Biochemist: The target is a cysteine hydrolase from Comamonadaceae: MRETSLPKSRHALLLVDFINPLDFPEAPQLTGPALEAAAVTSQLARAARAHGIPVIFANDNFGRWTSDFTSMVRELGKGSTASATMTRLVRPQRGDLAVLKPMHSAFYGTPLDILLYKIGARSLIIAGLATDICIQLTAADAFLRGLKVHAPEDCTAAETLEKKATALAYMADILKCNTRPWQTARWKTP

The starting minibinder is: MFEYYLVDLKTGNVEEISEEAAKIYFSVKDEKYSTVKFDNEDLYALKPFELDGKRYLVVEFKKQ

Predicted starting complex, target first:
């Protein structure tokens, strides 16, 4: 396998579950905060690409075991719904990478750790939904793998501010994540 | 060839708005967000603002 076909970077940006139907029972509580996080994350992703940091979508398949990521983006991006607006805000760009995840953590049952190794990433920036579920579990898996984690507080959302604050505190205090806003980050570029 | 949407950031309600309405919101100076343009892809701009204690976002998307 030729590693020169993948980007090389000490950092990788992981976008978790922004391609999302927003149709579960608690979705109304999440939707506004999720759209705000997606809007901020669109700026983070643009900056990351400009600095040569690869963007990796780590997205739940939402039960679509026979589908693929491209089909999900096309389907969920149609219309004028909150789901479509969020999908278009973070719309995958040429050169972006994707893994579909069957469970909450982006690492569980996916080739993400192999992909990060081939990229050379030692630091992971994690943005997405929900702060207290998939983001927290993904950060925990990254911590166990010795990766440095930045989970910017302005690039994630949960159903309540309390759930978000509790999860961020755990990630900062126990998992040693940087949780400050994305614009406080200092990236070295080639 | 743009579509414009007003997003209520508390509720997540999204309403399509006219270009004329969107231009009013984009003329307001705000340093938190900037217009973003992508070559050969969707163009969009983001303009957050607050009105009567409620927070909104105006989004511009290029039609496909």
């Amino acid at each position: 396998m030729r590693e020169t076909s993948l980007p090389k970077s000490r950092h990788a940006l992981l976008l978790v579950d922004f391609i999302n139907p927003l149709d579960f029972p608690e979705a109304p509580q999440l939707t506004g905060p999720a759209l705000e996080a997606a809007a901020v994350t669109s700026q983070l992703a643009r900056a990351a690409r400009a600095h040569g940091i690869p963007v990796i979508f780590a997205n739940d398949n939402f039960g679509r075991w026979t589908s693929d990521f491209t089909s999900m983006v096309r389907e969920l991006g149609k219309g004028s719904t909150a789901s479509a607006t969020m999908t278009r805000l973070v719309r995958p760009q040429r050169g972006d990478l994707a893994v579909l995840k069957p469970m909450h953590s982006a690492f569980y049952g996916t080739p993400l750790d192999i992909l990060l190794y081939k990229i050379g990433a030692r630091s992971l920036i994690i943005a997405g939904l929900a702060t207290d579920i998939c983001i927290q579990l993904t950060a925990a898996d990254a911590f166990l793998r010795g990766l440095k984690v930045h989970a910017p507080e302005d690039c994630t959302a949960a159903e309540t501010l309390e759930k978000k604050a509790t999860a961020l505190a755990y990630m900062a205090d126990i998992l040693k994540c940087n949780t400050r806003p994305w614009q406080t980050a200092r990236w070295k570029t080639p | 060839m743009f579509e414009y949407y007003l997003v209520d950031l508390k509720t997540g309600n999204v309403e399509e708005i006219s270009e004329e309405a969107a231009k009013i919101y984009f003329s307001v100076k705000d340093e938190k967000y900037s217009t973003v343009k992508f070559d050969n892809e969707d163009l969009y701009a983001l303009k957050p603002f607050e009105l009567d204690g409620k927070r909104y976002l105006v989004v511009e998307f290029k039609k496909q």

Structural biologist: All the structures and changes in binding discussed here are computed, and none has been confirmed by measurement.

Biochemist: What happens with L9Y/V14Y in the binder?

Structural biologist: It comes out far behind the start in the prediction. Binder L9 lies against target E36, and binder V14 against target T81 and A82, but the mutant cannot be placed reliably. Two bulky rings may crowd these helical surfaces, though I cannot blame either individually.

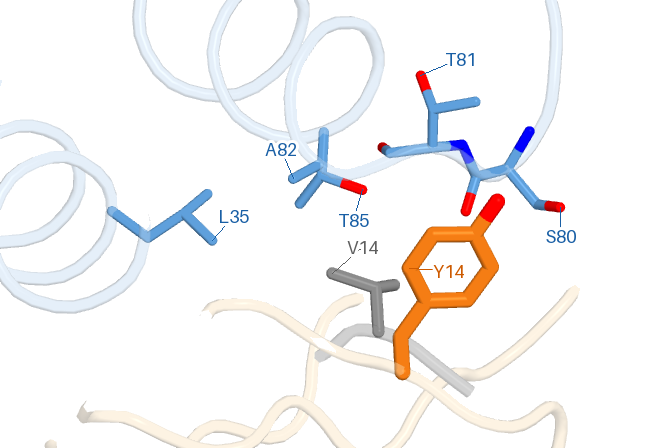
V14Y, laid onto the earlier pose near target L35, S80, T81, A82 and T85, with the old side chain gray, the new one orange and target residues blue. Dashes in these pictures mark polar contacts in a single prediction; some don't hold up in repeat predictions, and the text doesn't count them.

Biochemist: And K32Y/F61Q?

Structural biologist: Predicted binding is much weaker, again without a dependable pose. Binder K32 only grazes target Q43, whereas F61, on the binder's fourth strand, rests against target T85, R88 and L89. Losing that hydrophobic ring is the likelier cause, but the substitutions come together.

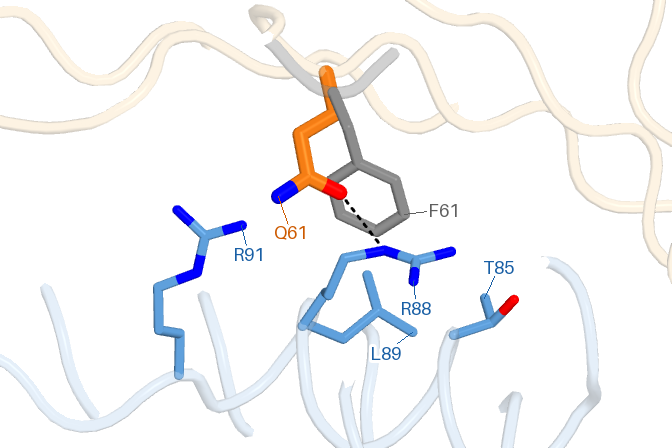
F61Q beside target T85, R88, L89 and R91.

Biochemist: What about F61Y alone?

Structural biologist: It scores below the start. The tyrosine keeps target R88 but leaves T85 and L89. Binder L43 picks up R88 and L89, while binder E3 loses its salt bridge to R88. The added hydroxyl seems to suit this partly nonpolar patch poorly.

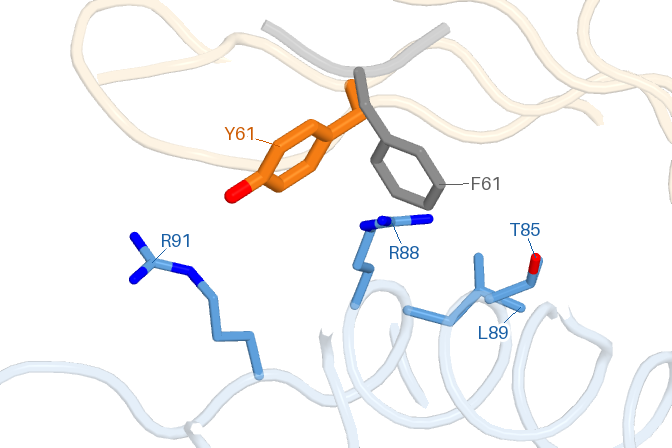
F61Y with target T85, R88, L89 and R91.

Biochemist: How does D8E/Y44E fare?

Structural biologist: It falls behind the start in the prediction, and the binder shifts position. Binder D8 skims target G32, while E8 has no lasting partner. Binder position 44 trades a faint touch on target L89 for one on Q43. Such marginal contacts do not explain the decline.

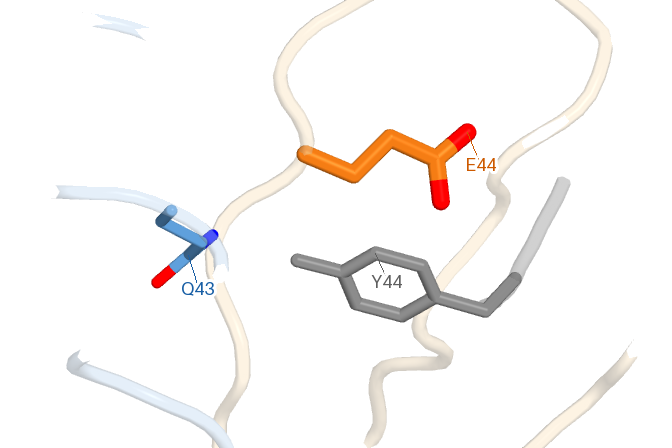
Y44E near target Q43, with the old binder laid onto the new pose.

Biochemist: Next is Y5H/L9Y.

Structural biologist: Predicted binding is weaker than for the start. On the binder's first strand, position 5 exchanges contact with target S80 for a hydrogen bond to T85. Binder Y9 spreads across target G32, P33 and E36, hydrogen bonding to E36, and binder L57 reaches target L35. The added contacts leave the outcome unexplained, though Y9 evidently can fit in a bound pose.

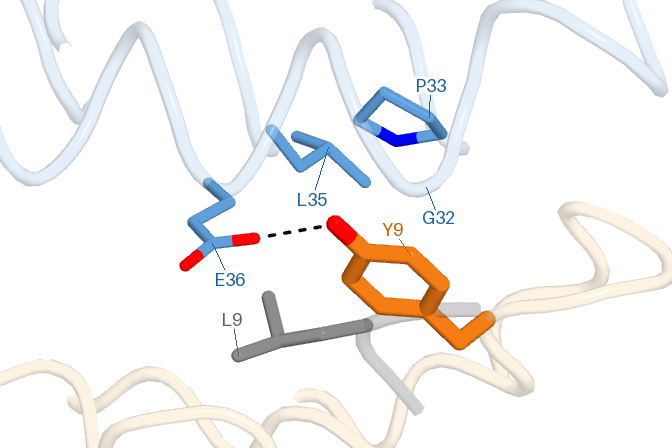
L9Y alongside target G32, P33, L35 and E36.

Biochemist: What does Y5Q/F38G do?

Structural biologist: It comes out far ahead in the prediction and becomes the running best. Binder Q5 hydrogen bonds to target T85, replacing the tyrosine's contact with S80. In a binder loop, F38 leans on target R46, whereas G38 bonds to it through the backbone. Binder L9, E16 and V36 gain target L35, S80 and Q43 respectively, although binder F61 loses L89.

Shedding two large rings may let the binder settle more snugly. Neither substitution is isolated, and H5 also bonds to T85, so that bond alone guarantees nothing.

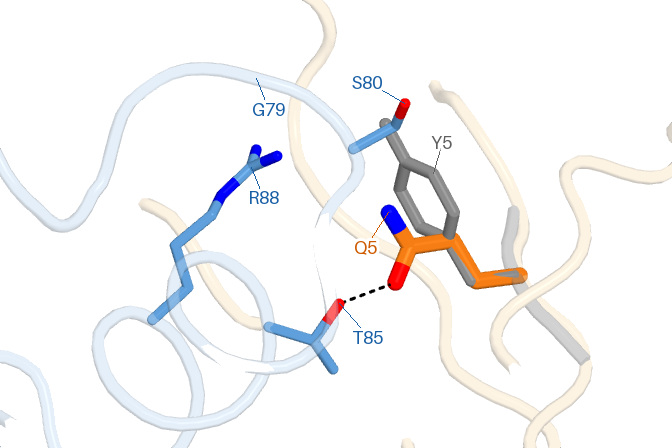
Y5Q near target G79, S80, T85 and R88.

Biochemist: On that background, what about T11V?

Structural biologist: It scores about level with the running best and is not kept. Either side chain in this binder loop only brushes target P28, T31 and G32, so exchanging a hydroxyl for a methyl probably matters little.

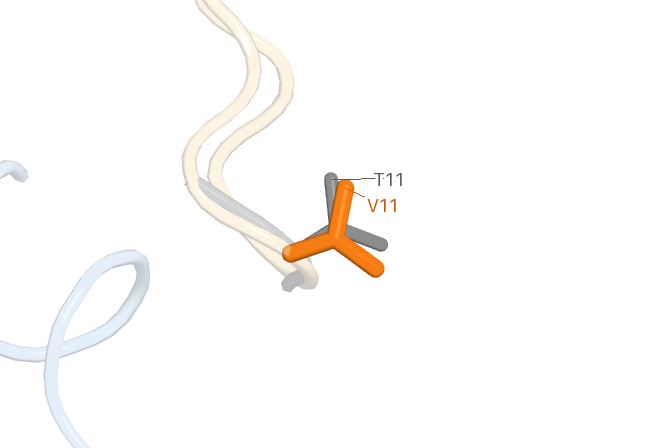
T11V, with no target residue near enough to be drawn.

Biochemist: And F61Y in this setting?

Structural biologist: It scores below the running best. The ring holds target R88 but loses T85. Binder E3 and D42 lose their salt bridges to R88, and binder K62 its backbone hydrogen bond. New contacts from binder Q5 to the target's S80 backbone and binder N40 to target R91 apparently cannot compensate. In both backgrounds, tyrosine unsettles the bonding around R88.

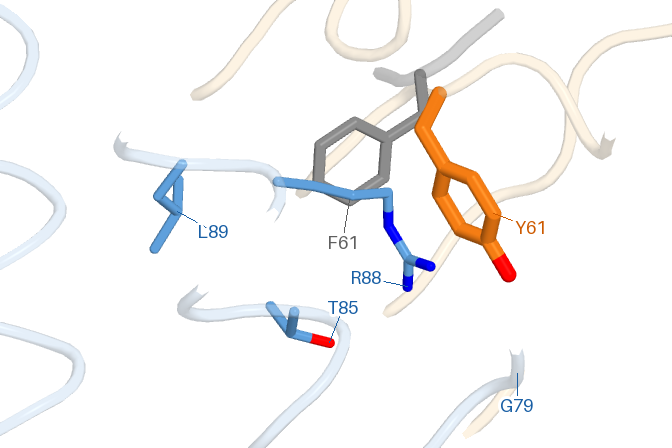
F61Y beside target G79, T85, R88 and L89.

Biochemist: Where does G12I/R55Y land?

Structural biologist: Far behind the running best in the prediction, with a displaced pose. Binder G12 sits lightly against target T31, G32, L35 and A82; isoleucine presses on T31. Binder R55's salt bridge to target E36 becomes a neutral hydrogen bond and ring contact. Binder V14 slides from target A82 to S80, and binder P48 gains E36, but V7 loses L35 and L9 loses E36. Crowding, the lost charge pair, or both could be responsible.

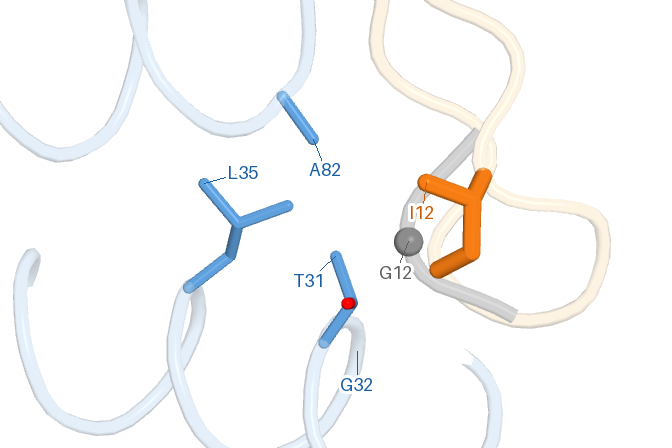
G12I with target T31, G32, L35 and A82.

Biochemist: What about G12Q by itself?

Structural biologist: Predicted binding is much weaker than for the running best. Glutamine meets target P28 and T31 and hydrogen bonds to the P28 backbone. Yet binder V7 loses target L35, V14 again moves from A82 to S80, and E16 loses S80. With polar and nonpolar replacements causing similar losses, I infer that a side chain here wedges the binder's strands away from the target.

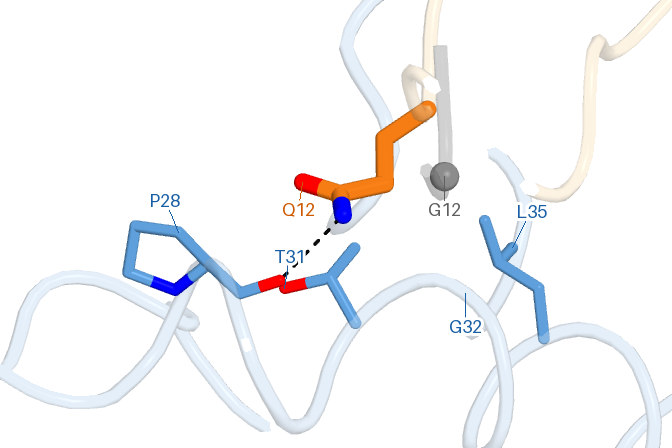
G12Q near target P28, T31, G32 and L35.

Biochemist: How about D39L?

Structural biologist: It scores above the running best and takes its place. Binder D39 contacts target R46, forms a salt bridge with R49 and hydrogen bonds to Q93. Leucine instead lies against target S42 and Q43, while binder N40 gains a hydrogen bond to the target's L89 backbone and binder E41 a backbone bond to Q93. Exposed charge pairs compete with water, so covering the helix and reseating this loop may be worth more.

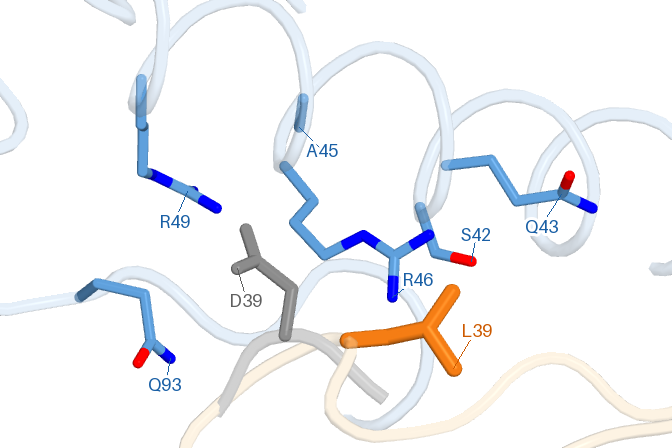
D39L among target S42, Q43, A45, R46, R49 and Q93.

Biochemist: With L39 carried forward, what does E41R/L43G do?

Structural biologist: It drops far behind in the prediction. Binder R41 retains the contacts with target Q93 but brings positive charge near target R94. Binder G43 gives up leucine's contact with target L89. Although binder L39 gains R46, binder D42 loses R88 and L57 loses L89. Repulsion and lost hydrophobic cover are both plausible causes.

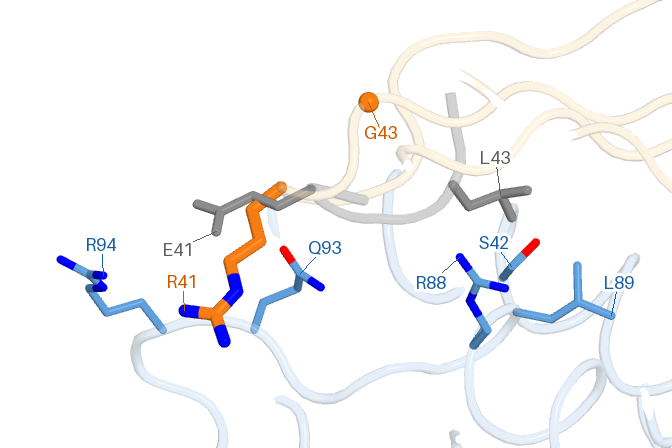
E41R/L43G with target S42, R88, L89, Q93 and R94.

Biochemist: And V36Q/L57D?

Structural biologist: It scores far below the running best, with no trustworthy placement. Before the change, binder V36 rests on target Q43, and binder L57 on target A39 and L89. Burying a charge against those nonpolar residues should be costly, though V36Q may contribute.

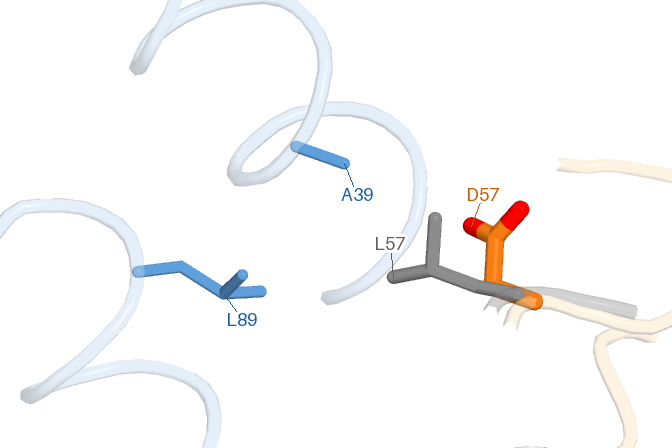
L57D, laid onto the earlier pose beside target A39 and L89.

Biochemist: What comes of V14I/F61D?

Structural biologist: Predicted binding is much weaker, and the pose moves. Binder I14 keeps valine's contact with target A82. Binder D61 forms a salt bridge with target R88 but abandons T85 and L89. Binder E3 loses its own bridge to R88, while L9 and E16 lose target L35 and S80, despite new contacts from binder Q5, L43 and V59. I suspect the missing ring, consistent with the other position 61 mutants, but V14I is not tested separately.

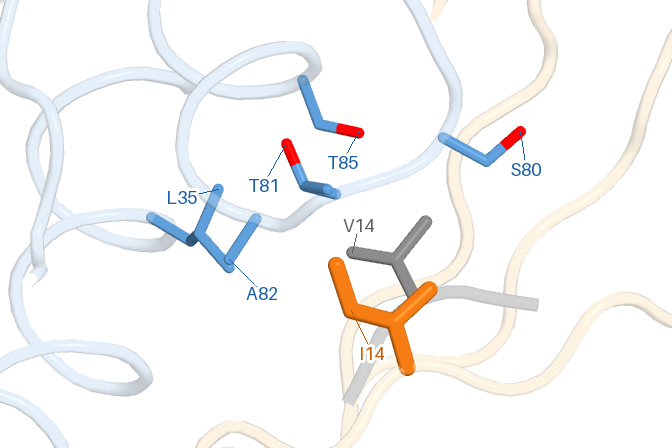
V14I near target L35, S80, T81, A82 and T85.

Biochemist: How does L57P do?

Structural biologist: It comes out far behind in the prediction, and no reliable complex emerges. Proline removes the leucine that spans target A39 and L89, and it lacks the backbone NH used in strand pairing. It may damage both the binder's sheet and the interface.

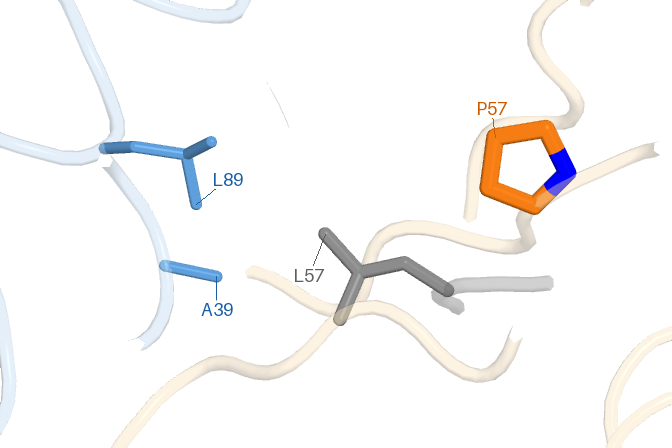
L57P beside target A39 and L89.

Biochemist: And D42W?

Structural biologist: It scores far below the running best. Binder D42 forms salt bridges with target R88 and R91, whereas tryptophan finds no stable partner. Binder L39 also loses target S42 and Q43, and binder N40 its bond to the R88 backbone. The aspartate appears to anchor the whole loop.

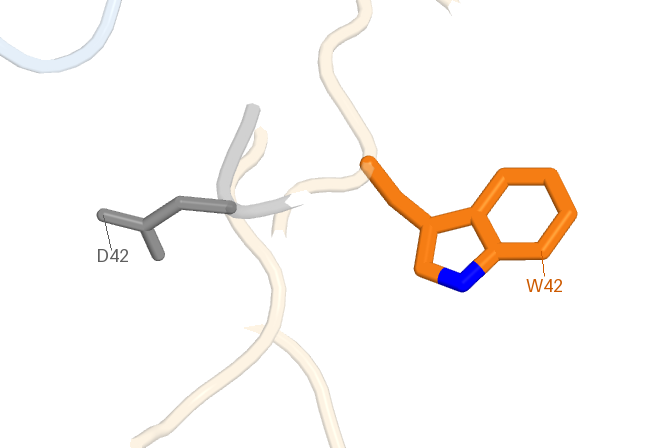
D42W, with the old binder laid onto the new pose and no target residue near enough to be drawn.

Biochemist: Which design is best overall?

Structural biologist: Y5Q/F38G/D39L, which comes out far ahead of the start in the prediction and has a confidently modelled interface: MFEYQLVDLKTGNVEEISEEAAKIYFSVKDEKYSTVKGLNEDLYALKPFELDGKRYLVVEFKKQ

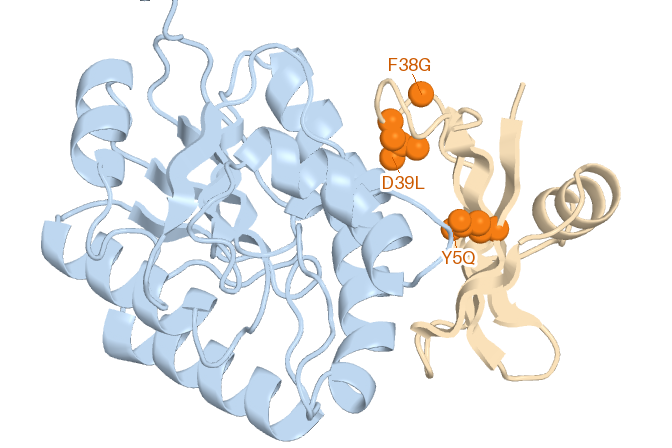
The whole final complex, with the target pale blue, the binder pale orange and side chains that differ from the start as orange spheres.

Biochemist: So what does this target want from a binder?

Structural biologist: The predictions favor nonpolar cover over its helices: binder F61 on target T85, R88 and L89, L57 on A39 and L89, L43 on L89, and L39 on S42 and Q43. Binder V7, L9, V14 and L46 extend that cover. Complementary charges surround it, with binder D42 pairing with target R88 and R91, E3 with R88, and R55 with E36. Binder Q5, bonding to target T85, and G38 are favored as a pair, while binder N40, E41 and K62 add hydrogen bonds.

They argue against replacing binder G12, F61 or D42, and against proline at binder position 57. Less certainly, because the substitutions are paired, they disfavor charge at 57, arginine at 41 and glycine at 43. A new contact offers little if it dislodges those already holding the binder in place.